Engineer: What is the target, and where does the antibody sit?

Analyst: It is an NYN domain-containing protein from Limnoraphis robusta, possibly just one domain of it. The site spans helices and loops that mix aromatic, acidic and basic side chains.

Engineer: The target sequence is MKTNRRVLILADSDNTFLSAQSFNRKVDWLQIRDYLADSNEGRELIEMVIYVGLPPARERFIEQRKTKEKFIYWAKSNGFLVVPKEGKAKGEDFETNIDIVMAMDAIELALEVRPDIVVLVTGDSDFAYLAEKLRRRGIRVECFG

The starting antibody Fv is VH: DVQLQESGPSLVKPSQTLSLTCSVTGDSSNYPYWSWIRKFPGNRLEYMGYVDYSDFTYYNPSLKSRISITRDTSKNQYYLDLNSVTTEDTATYYCANGSLSYWGQGTLVTVSA VL: DIVLTQSPATLSVTPGNSVSLSCRASQSIFPFLHWYQQKSHESPRLLIKFASRLVSGIPSRFSGSGSGTDFTLSINSVETEDFGMYFCQQSFVTPYTFGGGTKLEIK

Backbone model:
Amino acid sequence: MKTNRRVLILADSDNTFLSAQSFNRKVDWLQIRDYLADSNEGRELIEMVIYVGLPPARERFIEQRKTKEKFIYWAKSNGFLVVPKEGKAKGEDFETNIDIVMAMDAIELALEVRPDIVVLVTGDSDFAYLAEKLRRRGIRVECFG
Amino acid sequence: DVQLQESGPSLVKPSQTLSLTCSVTGDSSNYPYWSWIRKFPGNRLEYMGYVDYSDFTYYNPSLKSRISITRDTSKNQYYLDLNSVTTEDTATYYCANGSLSYWGQGTLVTVSA
Amino acid sequence: DIVLTQSPATLSVTPGNSVSLSCRASQSIFPFLHWYQQKSHESPRLLIKFASRLVSGIPSRFSGSGSGTDFTLSINSVETEDFGMYFCQQSFVTPYTFGGGTKLEIK
Repeated sequence: MKTNRRVLILADSDNTFLSAQSFNRKVDWLQIRDYLADSNEGRELIEMVIYVGLPPARERFIEQRKTKEKFIYWAKSNGFLVVPKEGKAKGEDFETNIDIVMAMDAIELALEVRPDIVVLVTGDSDFAYLAEKLRRRGIRVECFG
Repeated sequence: DVQLQESGPSLVKPSQTLSLTCSVTGDSSNYPYWSWIRKFPGNRLEYMGYVDYSDFTYYNPSLKSRISITRDTSKNQYYLDLNSVTTEDTATYYCANGSLSYWGQGTLVTVSA
Repeated sequence: DIVLTQSPATLSVTPGNSVSLSCRASQSIFPFLHWYQQKSHESPRLLIKFASRLVSGIPSRFSGSGSGTDFTLSINSVETEDFGMYFCQQSFVTPYTFGGGTKLEIK
């Protein structure tokens, strides 16, 4: 029996097997969206949300930040929701708490939007508890990454 | 649901600019970017690059200093310019949608003195 | 760039027999591998997307499988219209790359 399953996709662009190449658009995010929410597989996309860590606005990060800002503009222009998270300088690098933001958003959006499937696009396996919480609400959880 | 057709000269002299047009008809609203691909004698295919509806471009690094891809939204047309061509640029040129699921018929361009 | 190696380069088959065509990637790309057919004087035609998903309008005698780096296009009971070139193509990263092709010809 054919049924369209409603799919919500949350992607951590910084912590996927794709992350090294994602911000110069070498990774085809449109292909990933089409794969994960393929209508020929009985899926209907609700939203795909991409989480992006921005380095601080400092001179040593200026080129990396410009690359990510171009990616954010492109992604918004192509129908993705984008959640940029400003990073905190840490030595010669920076850090963000994308996984925390993504986990909170997953729970909030699942309650608000009521998807059939939540797809987590991440290389991080630490989302097991989030997946348990969603499954208890009758939501199928898939991981890609 | 979409048709693509390449047009332009079939013969170009070395050092000149190869210029091609891709005309898109039909329902193009679900296709956010458009690609150019070429096929050399001997069946080797090379992805050249794309332009999307926000005018972002990607160019294959092997061509970056010579290639330009642009669009005219009002005409639903996409343009390839390849500068400083040599006989090694002789190929059949195709336009396609971004996922390469719909292709034009192809146009053979010969680069010869 | 990701290298796609297709084998064999040429495959001779009698109509009615089944064949398998191989594509191997230089790194893991599953599922972002696609298969095309190109007949003489025609443009490429997409057969299989995402390793195994048959494109609408393509005969069911075509199927695809694969994992990681190793991908296979199978044609069950080859028909005379199936002869021509077959290419694999990856969309995992740019630049997209194509295999060198397999020529399917009548034995």

How should I read the results?

Analyst: Structures and binding outcomes are all computed, not measured. Binder residues carry HC or LC for heavy or light chain, numbered sequentially along each chain rather than by an antibody scheme. Unprefixed residues are the target's. Each design is compared with the parent sequence, the best so far.

Engineer: What happens with HC Y53M, LC F32Q and LC V93A?

Analyst: Predicted affinity decreases sharply. In the parent, HC Y53 hydrogen-bonds to the backbone of S77 and N78, LC F32 lies against Q31, I32 and F144, and LC V93 meets K26. The variant has no reliable placement, so its contacts are unknown and no single change can be blamed.

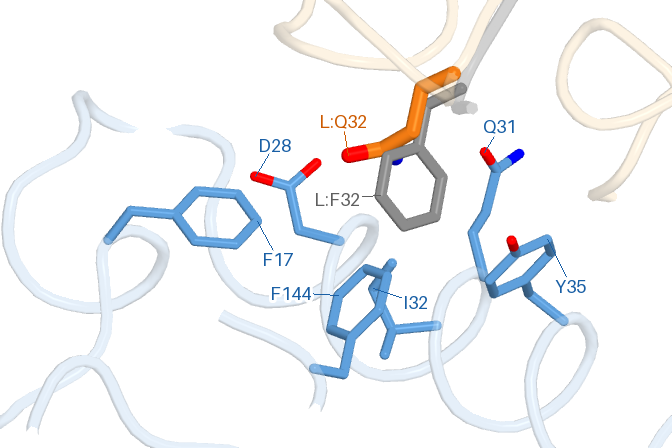
LC F32Q near target F17, Q31, I32, Y35 and F144, with the old side chain gray, the new one orange and target residues blue. Only one of the repeated predictions is pictured each time, with dashes for its possible hydrogen bonds; the text follows the consensus of the predictions, so the two can differ.

Engineer: And LC V93I with LC Y96K?

Analyst: Predicted affinity increases, and both changes enter the parent sequence. In CDR-L3, the longer LC I93 keeps K26 and also reaches V27, while LC K96 replaces a hydrogen bond to D28 with a salt bridge. Elsewhere, HC D52 bonds to N78, LC F30 meets F17 and LC F32 meets Y35. Charge pairing and fuller packing both plausibly help.

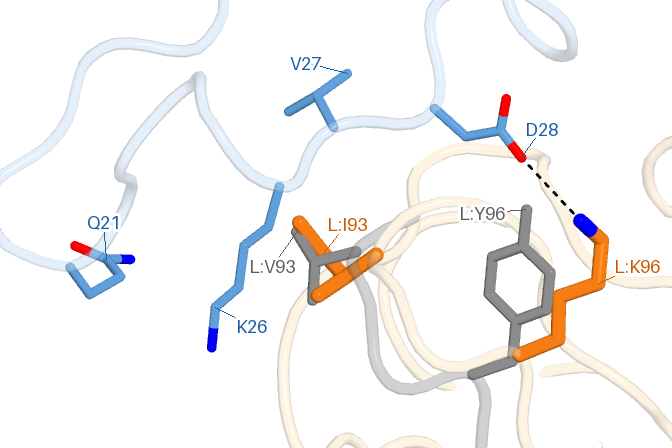
LC V93I and LC Y96K beside target Q21, K26, V27 and D28.

Engineer: What does HC Y53I do?

Analyst: Predicted affinity is about the same, so the parent stays. This CDR-H2 tyrosine rests against S77 and N78 and bonds to the S77 backbone, whereas isoleucine only grazes S77. Those contacts appear dispensable.

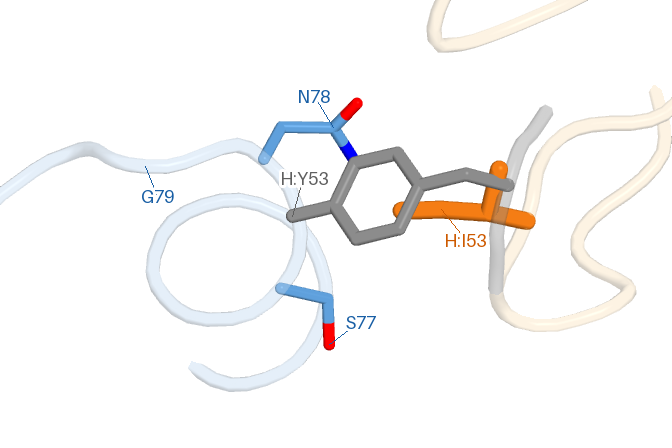
HC Y53I beside target S77, N78 and G79.

Engineer: How about LC R53S?

Analyst: Predicted affinity is far lower. The CDR-L2 arginine forms a salt bridge with D38, bonds to the Y35 backbone and lies along Y35 and E41. Serine merely brushes the two acids, and HC F56 also loses Y73. This acidic patch seems to need a long, positive side chain.

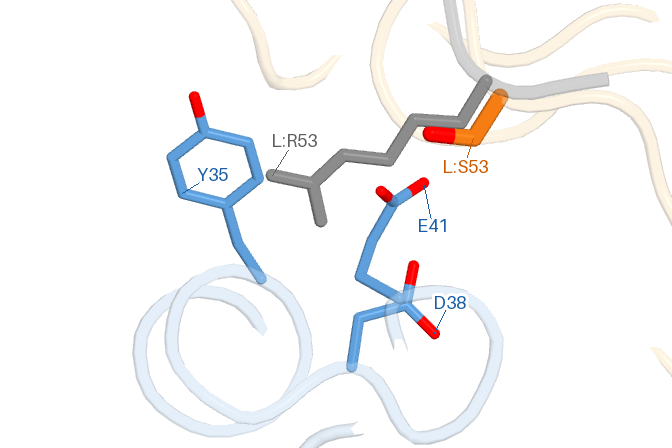
LC R53S beside target Y35, D38 and E41.

Engineer: What comes of HC P32V with LC I93A?

Analyst: Predicted affinity decreases. HC V32 gains a contact with L30 that proline lacks, but LC A93 gives up K26 and V27 and only skims S22. The backbone bond from LC F92 to D28 disappears, as do the contacts of LC F30 with F17 and LC F32 with Y35. The smaller side chain may loosen CDR-L3, though neither change is isolated.

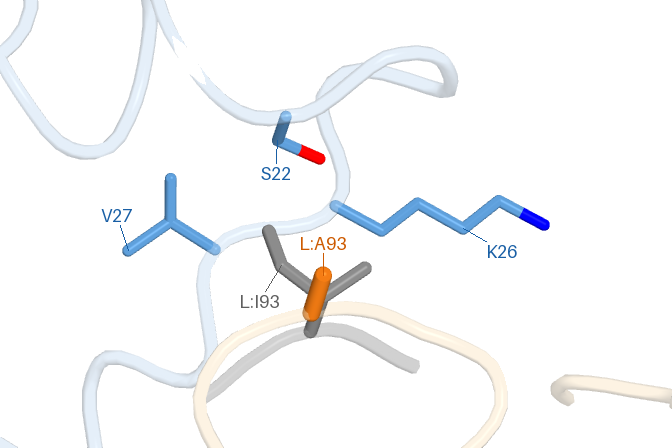
LC I93A beside target S22, K26 and V27.

Engineer: What about HC Y33H, LC F50M and LC F92D?

Analyst: There is a large decrease in predicted affinity. The original rings cover L30 (HC Y33), D34 and Y35 (LC F50), and F17 (LC F92). No trustworthy model of the new complex emerges. Lost packing could contribute, as could an aspartate placed near D28.

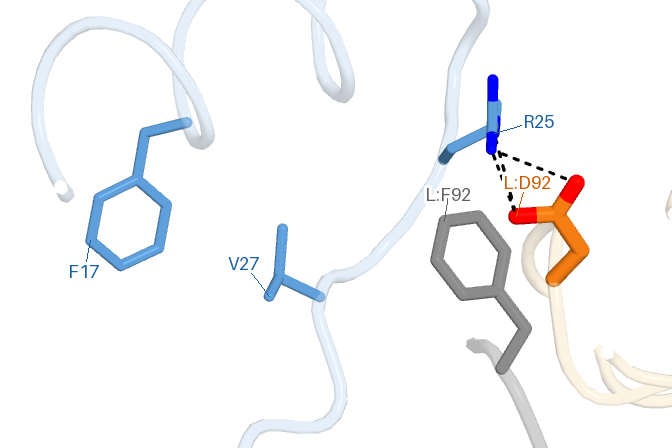
LC F92D beside target F17, R25 and V27.

Engineer: And HC Y33L alone?

Analyst: Predicted affinity holds roughly level, and the parent is retained. Leucine in CDR-H1 hardly reaches L30, which tyrosine leans on. New contacts may compensate: LC Q27 bonds to R25, LC F30 meets G145 and LC F92 meets A20.

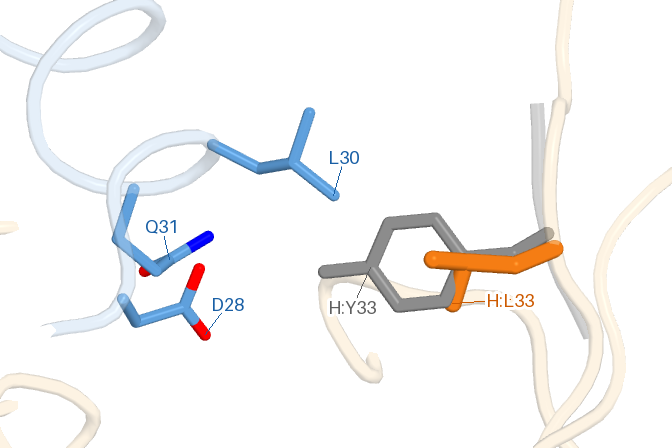
HC Y33L beside target D28, L30 and Q31.

Engineer: What follows from HC F56W, LC H34Y and LC F92N?

Analyst: Predicted affinity is lower. The antibody shifts, with HC W56 against F23 and K70, whereas phenylalanine sits on Y73, W74 and S77. LC Y34 turns a faint contact with Q31 into a hydrogen bond, but LC N92 loses F17 and the backbone bond to D28. CDR-H2 also loses its bonds to S77 and N78. The rearrangement apparently costs more than it supplies.

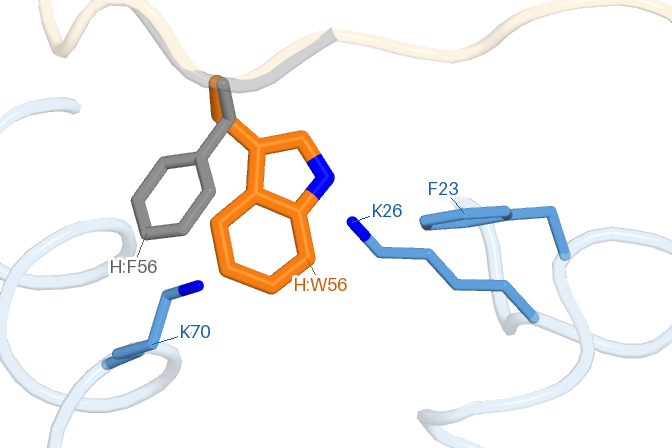
HC F56W near target F23, K26 and K70, with the old binder overlaid on the new pose.

Engineer: How do LC F30V, LC H34L and LC K49S fare?

Analyst: Predicted affinity decreases steeply. LC V30 leaves F17 and only grazes F144, and LC L34 drops a slight contact with Q31. In the framework, LC S49 loses lysine's salt bridge to D38 and its contact with N40. LC R53 gains a salt bridge to E41, which apparently cannot offset the combined losses.

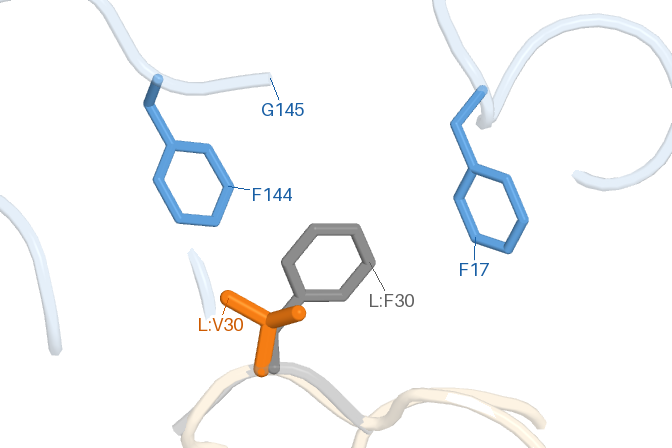
LC F30V beside target F17, F144 and G145.

Engineer: What does LC T94F do?

Analyst: Predicted affinity is higher, and this becomes the parent sequence. The backbone hydrogen bond to K26 survives, and the ring adds packing against K26 and D28. LC F30 also reaches G145, LC P31 meets F144 and LC H34 bonds to Q31. A broad side chain probably fills space that threonine leaves open.

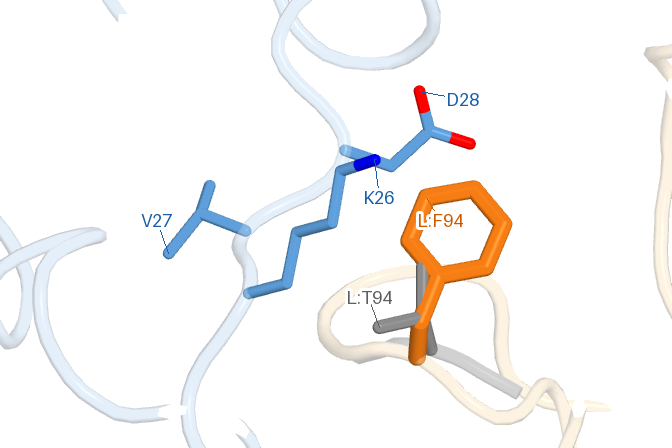
LC T94F beside target K26, V27 and D28.

Engineer: And LC P31M, LC K49T and LC S91Y?

Analyst: Predicted affinity is much lower. In the parent, LC P31 rests on Y35 and F144, LC K49 pairs with D38, and LC S91 bonds to Q31. The variant's position on the target is too uncertain to interpret, though threonine cannot supply lysine's charge.

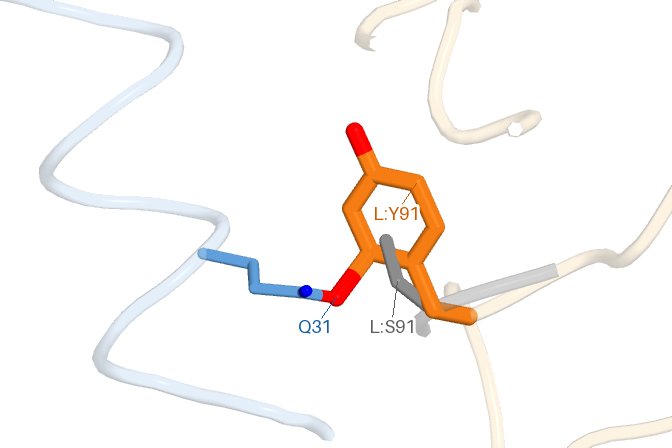
LC S91Y beside target Q31.

Engineer: What about HC F56I with LC R53Y?

Analyst: Predicted affinity decreases greatly. HC I56 keeps the contacts with Y73 and W74. LC Y53 still lies against Y35 and E41 and touches D38, but lacks the salt bridge and the bond to the Y35 backbone. Together with the serine result, this suggests that bulk cannot replace arginine's polar interactions.

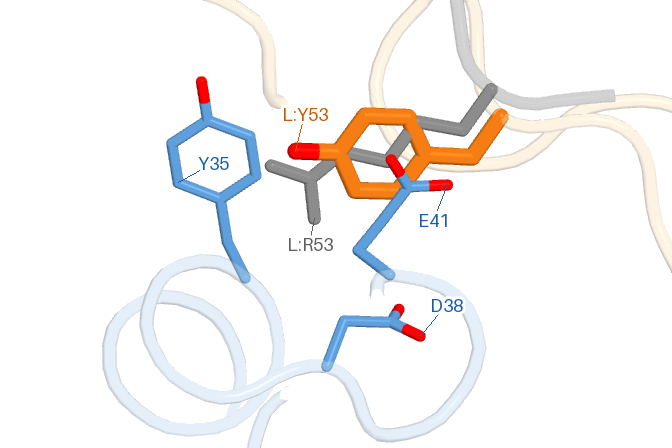
LC R53Y beside target Y35, D38 and E41.

Engineer: How does LC R53N with LC F92N come out?

Analyst: Its predicted affinity is far lower. The changes remove the charge that pairs with D38 and the ring that covers F17 and V27. Short, neutral asparagine is unlikely to fill either role, but there is no dependable structure to confirm that.

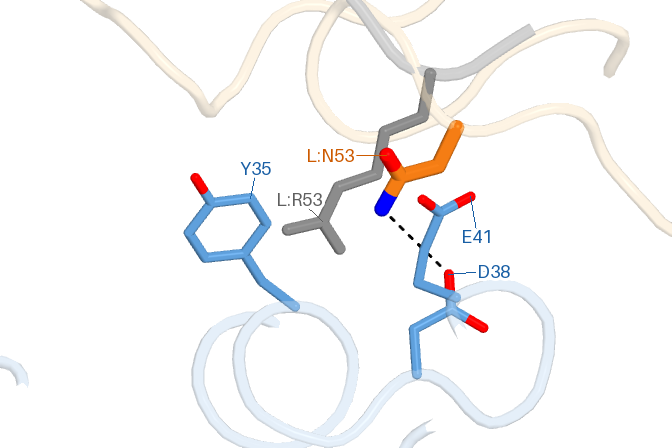
LC R53N beside target Y35, D38 and E41.

Engineer: What happens with HC S99G, LC F30W and LC S91Y?

Analyst: Predicted affinity decreases by a wide margin. HC G99 grazes Q31 as serine does, and LC W30 keeps F17, F144 and G145. LC Y91 still touches Q31 but loses serine's hydrogen bond. LC F32 and LC H34 lose their interactions with Q31 too, and LC P31 leaves F144. Crowding around Q31 is a plausible cause.

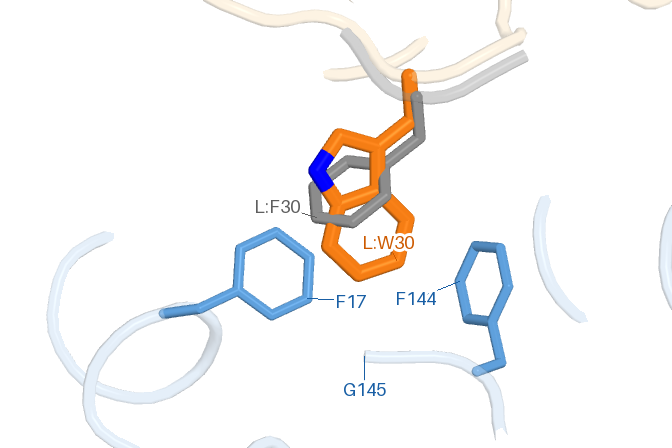
LC F30W beside target F17, F144 and G145.

Engineer: And HC P32E, HC Y53H and LC F32L?

Analyst: Predicted affinity increases, so all of them carry forward. HC E32, like proline, makes no stable contact, and HC H53 preserves the bond to the S77 backbone. LC L32 keeps Y35 but gives up Q31, I32 and F144, and LC P31 also loses F144. Meanwhile, HC Y31 settles against N78 and G79, and LC I93 reaches A20. The changed residues' own contacts don't explain the gain, which may be indirect.

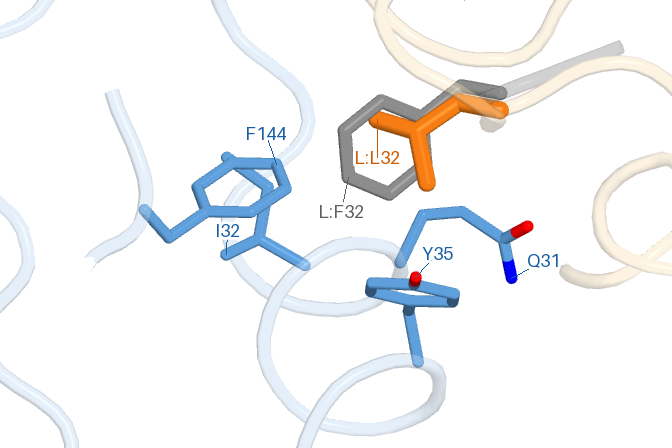
LC F32L beside target Q31, I32, Y35 and F144.

Engineer: What does LC F50Y do?

Analyst: Predicted affinity is essentially unchanged, and the parent stands. Tyrosine keeps the packing against D34 and Y35 and adds hydrogen bonds to D34 and the Q31 backbone. However, LC H34 loses its bond to Q31, so the effects may cancel.

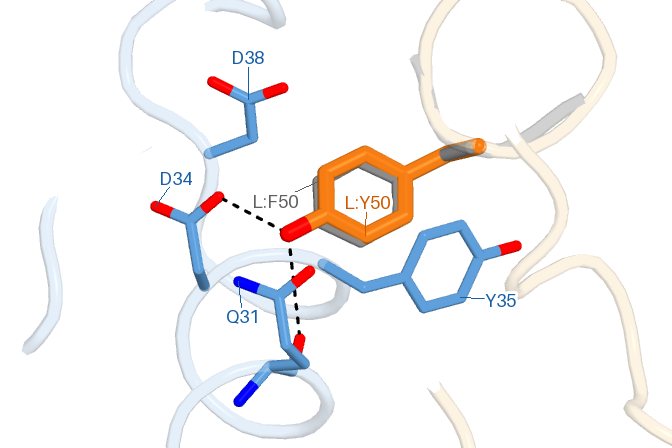
LC F50Y beside target Q31, D34, Y35 and D38.

Engineer: And HC S99V?

Analyst: Predicted affinity barely moves, so the change is not kept. In CDR-H3, serine only brushes Q31, and valine only brushes Q31 and D34. HC Y31 loses G79 and HC Y33 loses its bond to D28, at little apparent cost.

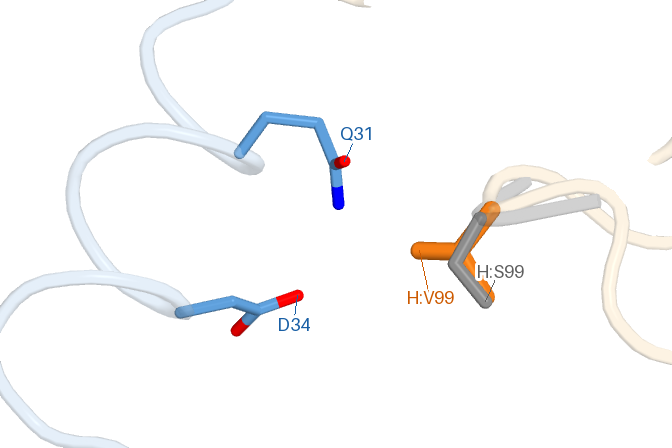
HC S99V beside target Q31 and D34.

Engineer: Which design is best overall?

Analyst: It combines HC P32E and HC Y53H with LC F32L, LC V93I, LC T94F and LC Y96K. Its predicted affinity is far higher than the starting antibody's, and its interface is modelled with confidence.

Its sequence is VH: DVQLQESGPSLVKPSQTLSLTCSVTGDSSNYEYWSWIRKFPGNRLEYMGYVDHSDFTYYNPSLKSRISITRDTSKNQYYLDLNSVTTEDTATYYCANGSLSYWGQGTLVTVSA VL: DIVLTQSPATLSVTPGNSVSLSCRASQSIFPLLHWYQQKSHESPRLLIKFASRLVSGIPSRFSGSGSGTDFTLSINSVETEDFGMYFCQQSFIFPKTFGGGTKLEIK

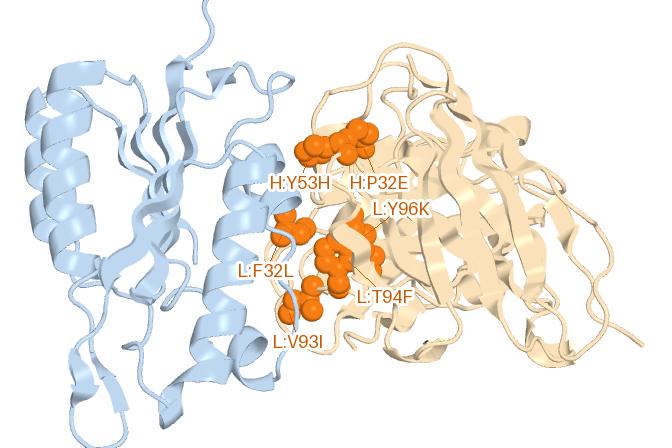
The whole final complex, with the target pale blue, the binder pale orange and side chains that differ from the start as orange spheres.

Engineer: So what does this target want from a binder?

Analyst: The predictions favor an interface carried mainly by the light chain. Positive side chains suit the target's acids: LC R53 and LC K49 at D38, and LC K96 at D28. Substantial hydrophobic groups, LC F92, LC I93 and LC F94, suit the stretch from F17 to D28, with backbone bonds to K26 and D28. LC F30 covers F17 and F144, LC F50 covers Y35, and small, polar LC S91 fits beside Q31. On the heavy chain, HC F56 rests on Y73 and W74, while HC positions 33, 53 and 99 tolerate the single changes tried.

The clearest thing to avoid is replacing LC R53. The predictions also disfavor removing the charge of LC K49, making LC F92 polar, shrinking LC I93 or enlarging LC S91, though that evidence comes only from combined changes.